Redesigning a minibinder against a Listeria DsrE family protein

The target is a DsrE family protein from Listeria.

Target sequence: MNILLHINDAERFPMLRSNIKNLTKAEFDGTITVVANGGAVKKYYEEDERKFLEAFAERVEFIACCNSLAANHLYAEDLPPMIEIVPNGILEVVERQAEGYGYIKV

Starting binder sequence: SYMKRVNRAVKALAKFIKANAKEPKEHLELLEQIANAPDQFVISRYLMRIYPVALRAAKKDPEAQPVLERVEEFIKAVRKIIRESQ

In silico complex, binder last:
């Protein structure tokens, strides 16, 4: 089973962290994929989120929308190393749902 | 085009990995994919895949820490090369 966590709002990042921690405590063995759009991509750049991102870098696929990075004037080279960049986060969400991912809006 | 600069960085990291990593094969296979990538987003996919390999190795063996640091520098450099080409 594949889970897609879609986050658009930076203030929802604490809930995202809780969702991921709870999935791992439940011993969910499928894929966990995060797609960040809009202002949520800014959280990837925050130093106080870095420990969480590193702790889950092997377990969780963290994705940033390229268009959202550009809209927020964020440089790709300053993004943490475990984050994947895709052209369009909305299209990524649609493609993953077509592949049978369970969609969760954070 | 940014691929000439990316391939120069790939060659430098591959040389470092051959000389310094105990298990270089998976790193080198992923670097080959980066060198042959058709666009920046396929590069980004393989950058994201090479990082966990290096992270896992560094967690198991402190002597692999220099490889992880070099991979992190490589990822930053490739992202910068691509941005500067736009």
């Amino acid at each position: 089973m594949n889970i897609l966590l879609h986050i658009n709002d930076a203030e929802r990042f604490p809930m995202l962290r809780s969702n991921i921690k709870n999935l791992t405590k439940a011993e969910f063995d499928g894929t966990i994929t995060v797609v960040a759009n809009g202002g949520a991509v800014k959280k990837y750049y925050e130093e106080d989120e870095r420990k969480f991102l590193e702790a889950f870098a092997e377990r969780v696929e963290f994705i940033a929308c390229c268009n959202s990075l550009a809209a927020n004037h964020l440089y790709a080279e300053d993004l943490p190393p475990m984050i994947e960049i895709v052209p369009n986060g909305i299209l990524e969400v649609v493609e993953r749902q077509a592949e049978g991912y369970g969609y969760i809006k954070v | 085009s940014y691929m000439k600069r990316v391939n120069r960085a790939v060659k430098a990291l591959a040389k470092f990995i051959k000389a310094n990593a105990k298990e270089p094969k998976e790193h080198l296979e992923l670097l080959e994919q980066i060198a042959n990538a058709p666009d920046q987003f396929v590069i980004s996919r393989y950058l994201m895949r090479i990082y966990p390999v290096a992270l896992r190795a560094a967690k198991k063996d402190p002597e692999a820490q220099p490889v992880l640091e070099r991979v992190e520098e490589f990822i930053k450099a490739v992202r910068k090369i691509i941005r500067e080409s736009q």

All structures here are modeled rather than measured, so every effect on binding is a prediction.

Round 1 changes the binder's Lys76 to Glu, after which the complex shows severely impaired predicted binding. Lys76, in helix 4, forms a salt bridge with target Asp78, rests against target Glu77 and hydrogen bonds to its backbone. The variant has no reliable placement on the target, probably because a negative charge now faces two acidic residues. The starting design remains the incumbent, the best design so far.

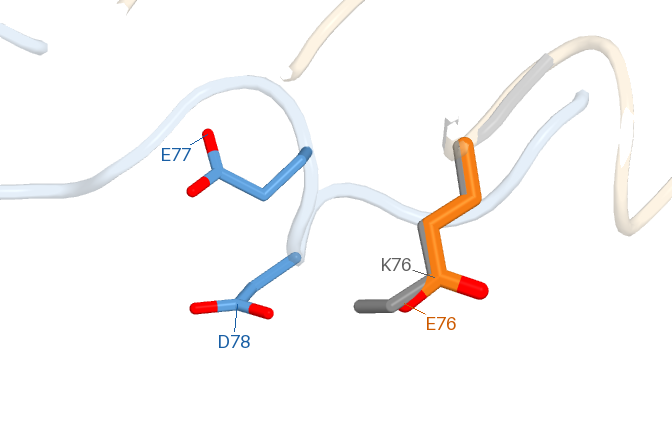
Lys76 to Glu, overlaid on the incumbent's pose near target Glu77 and Asp78, with the old side chain gray, the new one orange and target residues blue. Each close-up shows one of several predicted models, with close polar atoms joined by dashes; the discussion ignores those that don't recur across predictions.

In round 2, the combination of Tyr46 to Leu, Met48 to Lys and Val67 to Ile is predicted to strengthen binding. Met48, in helix 3, lies against target Glu61 and Glu84 without answering their charge, whereas lysine forms salt bridges with both. Positions 46 and 67 make no lasting target contact before or after. The new bridges are the likeliest explanation, although Lys48 is not tested alone. This variant becomes the incumbent.

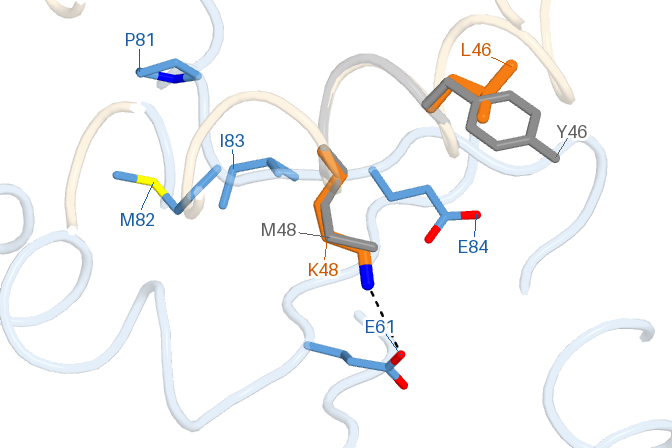
Met48 to Lys and Tyr46 to Leu, with target Glu61, Glu84 and neighboring residues.

Round 3 combines Phe41 to Met, Tyr51 to Trp and Leu55 to Arg, and is expected to weaken binding greatly. Phe41, in helix 3, covers target Cys66, Ile85, Val86 and Pro87, but methionine reaches only Pro87. Trp51 adds a contact with target Ala57, and Arg55 hydrogen bonds to the backbone of target Glu54. These gains may be outweighed by the shrunken hydrophobic contact and by losses elsewhere, including the salt bridge from binder Lys59 to target Glu58. The incumbent stays.

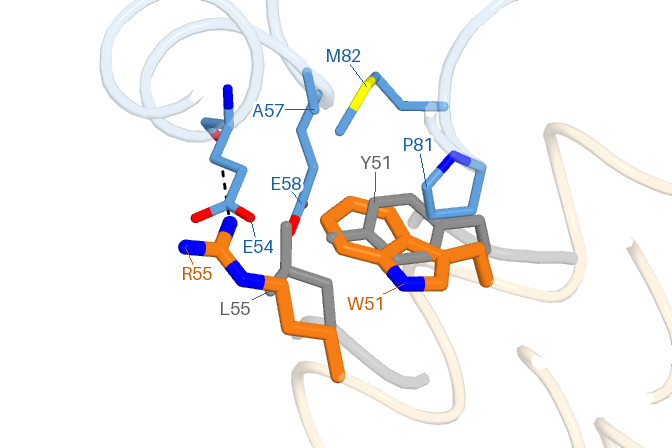
Tyr51 to Trp and Leu55 to Arg, with target Glu54, Ala57, Glu58, Pro81 and Met82.

Round 4 brings Ser44 to Ala, Lys48 to Arg, Tyr51 to Met and Arg83 to Glu: a much worse binder by prediction. In the incumbent, Ser44 hydrogen bonds to the backbone of target Ile85, Tyr51 lies on target Pro81 and Met82, and Arg83 pairs with target Glu77. Arg48 preserves a positive charge, but Glu83 sets acid against acid. That reversal is a plausible culprit, though the variant cannot be placed well enough to tell, and it is discarded.

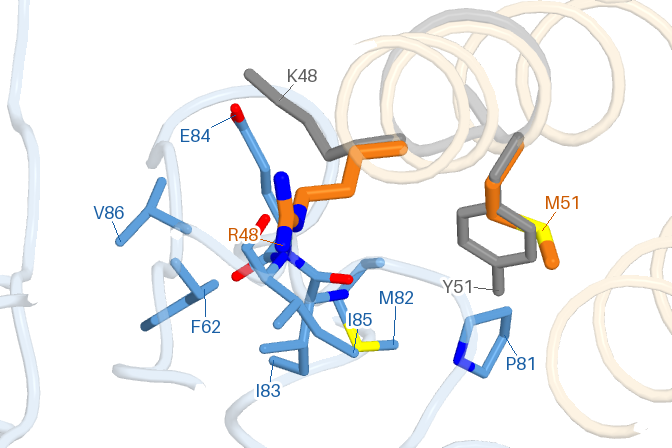
Lys48 to Arg and Tyr51 to Met, overlaid on the incumbent's pose beside the target stretch from Pro81 to Val86.

Round 5 tries Phe41 to Asn, Lys76 to Arg, Lys80 to Leu and Arg83 to Glu, which seem, in the model, to hurt binding badly. No dependable complex emerges. Asparagine is small and polar, a poor substitute for a ring on a hydrophobic patch. Meanwhile the binder's helix 4 loses two positive charges beside target Glu77 and gains a negative one. Either could account for the result, and none of the changes is kept.

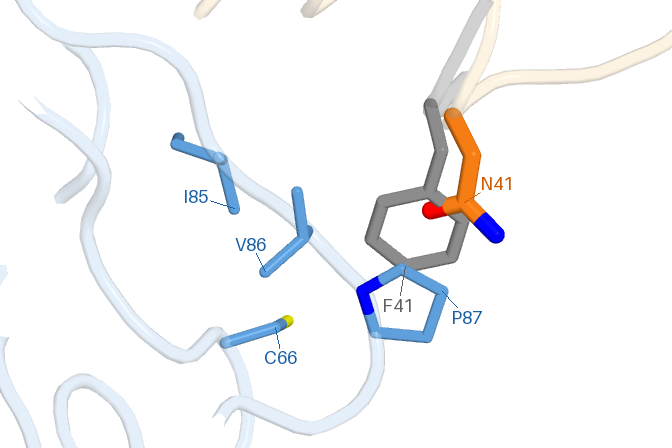
Phe41 to Asn, overlaid on the incumbent's pose with target Cys66, Ile85, Val86 and Pro87.

Following Leu47 to Val, Pro52 to Leu, Arg79 to Asn and Lys80 to His in round 6, predicted binding is about the same. Arg79 hydrogen bonds to the backbone of target Leu79, Pro80 and Ile83, while the shorter asparagine only touches target Glu77. Val47 loses a faint contact, and binder Lys48 loses its bridge to target Glu61. However, Leu52 settles against target Ala57 and Glu58, and His80 hydrogen bonds to target Glu77. Gains may be offsetting losses, and the incumbent is retained.

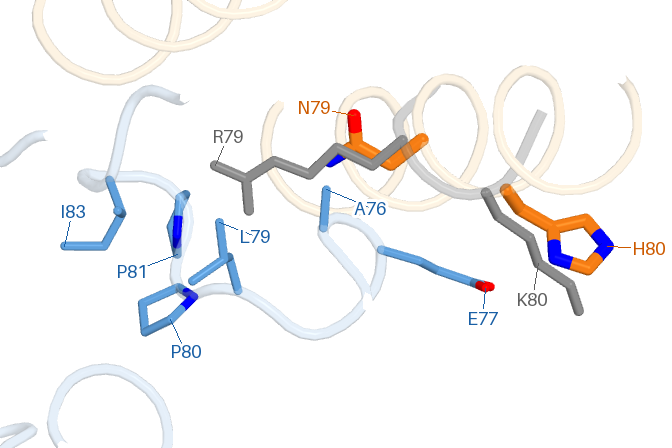
Arg79 to Asn and Lys80 to His, with target Glu77, Leu79, Pro80 and Ile83.

In round 7, Tyr51 to Phe, Leu55 to Ile, Arg56 to Pro and Arg83 to Lys are together predicted to weaken binding sharply. Three of the changes are conservative. Proline, however, removes the salt bridge from Arg56 to target Glu58 and may distort helix 3, since it lacks the backbone hydrogen a helix relies on. That is only an inference, as the variant finds no convincing pose. It is set aside.

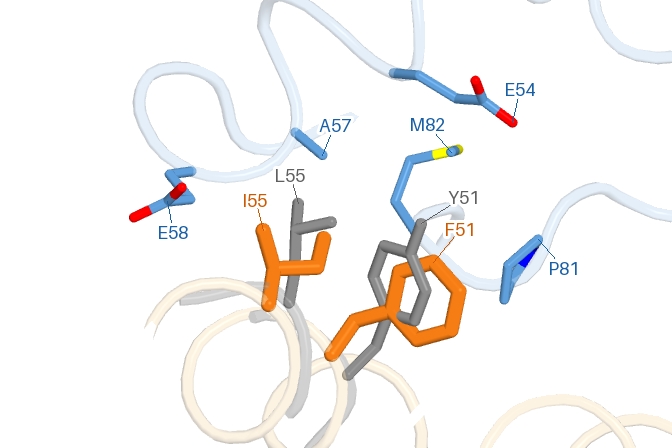
Tyr51 to Phe and Leu55 to Ile, overlaid on the incumbent's pose with target Glu54, Ala57, Glu58, Pro81 and Met82.

Round 8 introduces Val6 to Ile, Phe16 to Tyr, His27 to Phe and Arg49 to Asn, and is expected to improve binding. These positions lie in helices 1 to 3, and none holds a steady contact with the target in either form. The contacts therefore do not explain the gain, which might come from the binder's own fold. All four changes pass into the new incumbent.

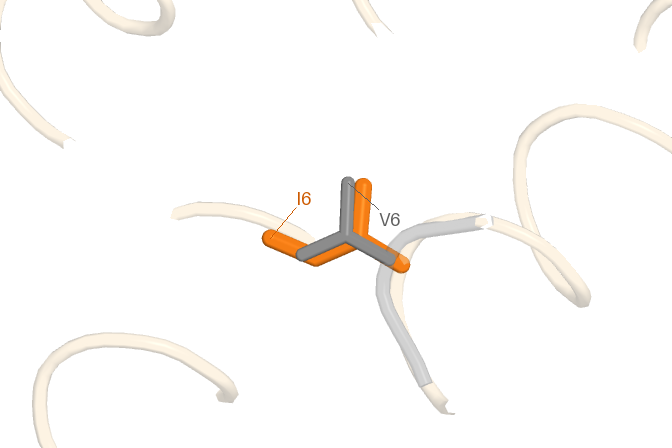
Val6 to Ile, with no target residue close enough to be drawn.

Round 9 changes only Phe41 to His: a far worse binder in the prediction. Histidine keeps the contact with target Pro87 but loses Cys66, Ile85 and Val86, just as methionine does. Binder Lys48 also loses its bridge to target Glu84, and binder Ser44 no longer packs against target Ile85. A smaller, more polar ring apparently cannot cover this patch, so Phe41 stays.

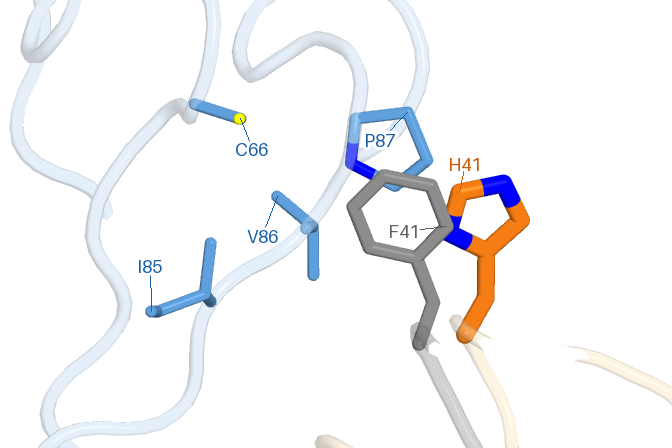
Phe41 to His, with target Cys66, Ile85, Val86 and Pro87.

Round 10 tests Phe41 to Asn, Leu47 to Ile and Lys48 to Ile, which appear to hurt modeled binding severely. Leu47 only grazes target Pro81, but the other changes remove both the aromatic ring and the charge that pairs with target Glu61 and Glu84. Losing both probably explains why no credible complex is found. The incumbent stands.

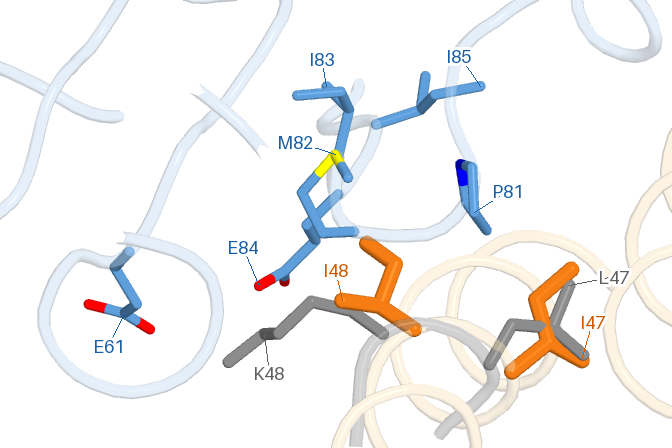
Lys48 to Ile and Leu47 to Ile, overlaid on the incumbent's pose with target Glu61, Pro81 and Glu84.

Following Ser44 to His in round 11, the complex shows essentially unchanged predicted binding. Histidine gives up the hydrogen bond to the backbone of target Ile85 but still leans against that residue. The bond thus seems dispensable, at least when a larger side chain maintains contact. With nothing gained, Ser44 is kept.

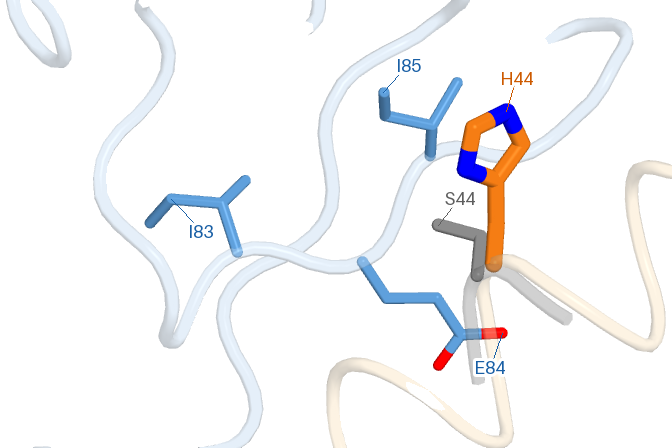
Ser44 to His, with target Ile83, Glu84 and Ile85.

In round 12, Leu55 to Ile, Lys59 to Glu and Arg83 to Glu are predicted to weaken binding drastically. Leu55 makes only glancing contacts, but Lys59 and Arg83 form salt bridges with target Glu58 and Glu77, respectively. The variant has no trustworthy pose, as might be expected when two attractions become repulsions. It is not carried forward.

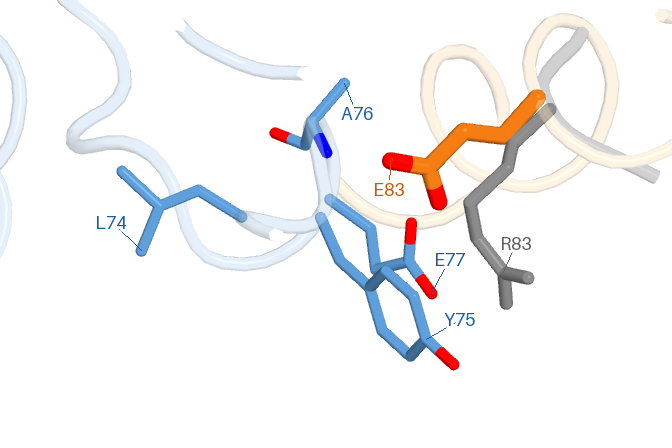
Arg83 to Glu, overlaid on the incumbent's pose with target Leu74 through Glu77.

Round 13, with Leu47 to Met, Lys59 to Glu and Lys76 to Pro, is expected to weaken binding greatly. Glu59 again puts an acid where target Glu58 had a positive partner. Pro76 cannot bridge to target Asp78 and may kink helix 4. The model yields no secure placement from which to separate these effects, and the incumbent is unchanged.

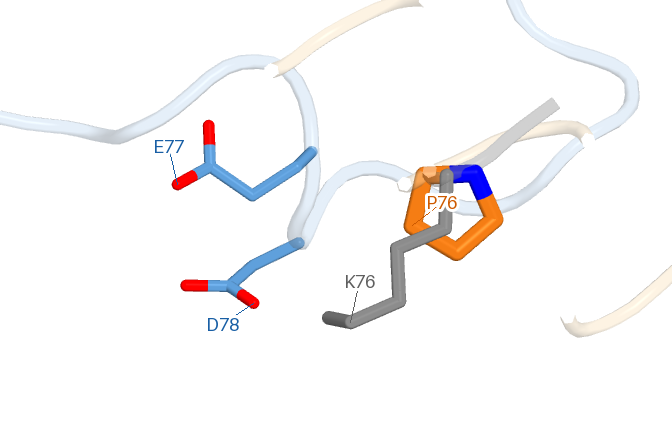
Lys76 to Pro, overlaid on the incumbent's pose with target Glu77 and Asp78.

Round 14 applies Arg45 to Lys, Glu72 to Val and Arg79 to Leu: a much poorer predicted binder. Val72 gains packing against target Pro81, but Lys45 touches target Glu84 without the salt bridge that arginine makes. Leucine at 79 cannot supply arginine's three backbone hydrogen bonds, and binder Lys48 loses both its bridges. Because round 6 tolerates the loss of Arg79, the cumulative loss of polar contacts is a better explanation than that change alone. The variant is dropped.

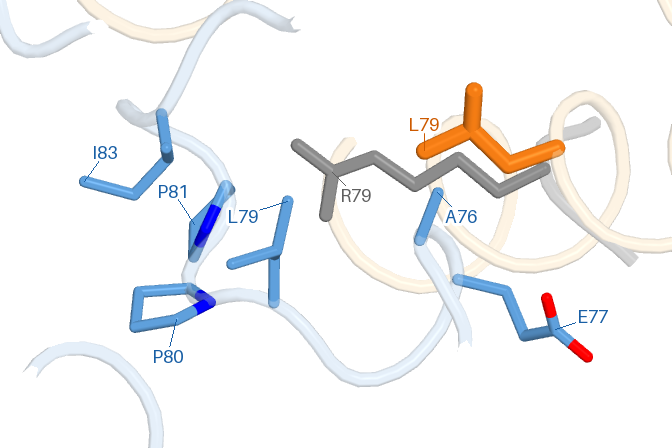
Arg79 to Leu, with target Ala76, Glu77, Leu79, Pro80 and Ile83.

Round 15 tries Tyr51 to Glu, Ile75 to Val and Arg83 to Gln, which seem to hurt computed binding badly. Tyr51 and Ile75 both rest on target Pro81, and Tyr51 also contacts target Ala57 and Met82. A charged residue and a shorter one probably cover this nonpolar surface poorly, while glutamine cannot form a salt bridge with target Glu77. The variant's placement is uncertain, and the incumbent remains.

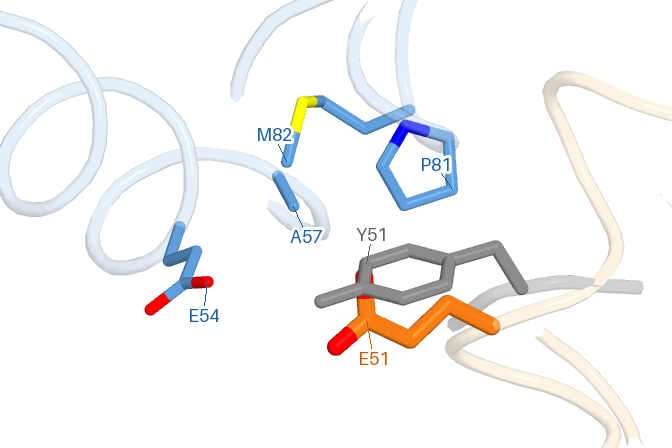
Tyr51 to Glu, overlaid on the incumbent's pose with target Glu54, Ala57, Pro81 and Met82.

Following Pro52 to Lys in round 16, the complex shows improved predicted binding. Proline only brushes target Ala57 and Glu58. Lysine does likewise and also grazes target Val60, while binder Tyr51 loses its contact with Ala57. These contacts do not explain the gain, but removing a proline may steady helix 3, and a positive charge may suit the acidic surroundings. The change is kept.

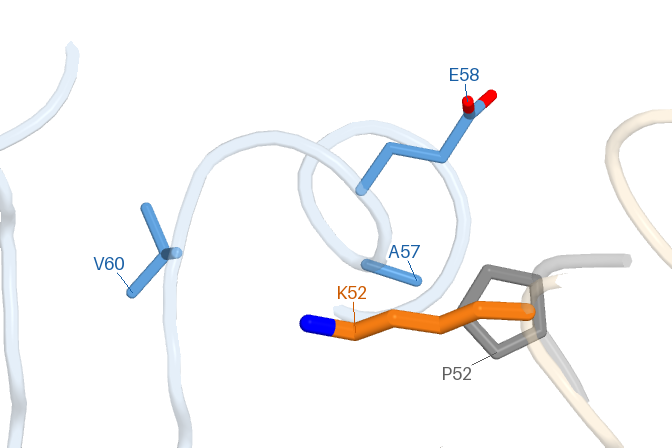
Pro52 to Lys, with target Ala57, Glu58 and Val60.

The round 16 variant is the best design overall. It accumulates the changes of rounds 2, 8 and 16, has a confidently modeled interface, and is predicted to bind far better than the starting design.

Final binder sequence: SYMKRINRAVKALAKYIKANAKEPKEFLELLEQIANAPDQFVISRLLKNIYKVALRAAKKDPEAQPILERVEEFIKAVRKIIRESQ

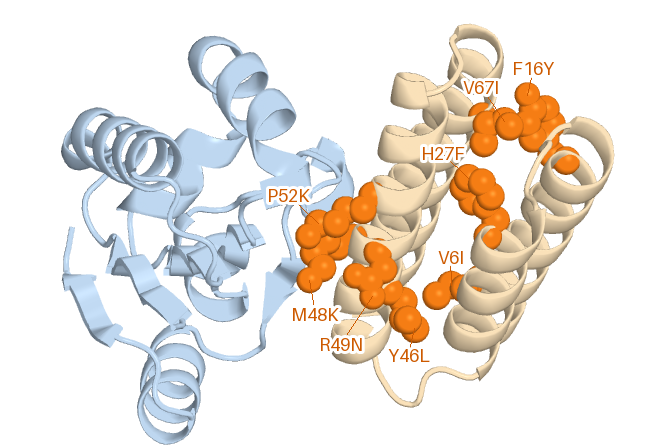
The final complex, with the target pale blue, the binder pale orange and side chains that differ from the start as orange spheres.

For this target, the predictions favor a binder whose helices 3 and 4 offer hydrophobic contacts surrounded by positive charge. Position 41 calls for phenylalanine over target Cys66 and Ile85 to Pro87. Tyr51 and Ile75 cover the area around target Pro81, though neither is tested alone. Basic side chains suit the target's acids: binder Lys48 meets Glu61 and Glu84, with Arg45 alongside; binder Arg56 and Lys59 meet Glu58; and binder Lys76, Lys80 and Arg83 meet Glu77 and Asp78. Lysine is also preferred to proline at 52. Position 44 accepts serine or histidine, and Arg79, despite its backbone hydrogen bonds, can be replaced in at least one combination.

The predictions argue against a smaller or more polar residue at 41 and an acid at 76. On the weaker evidence of combined changes, they also disfavor acids at 51, 59 and 83, prolines within the binding helices, and giving up several salt bridges at once.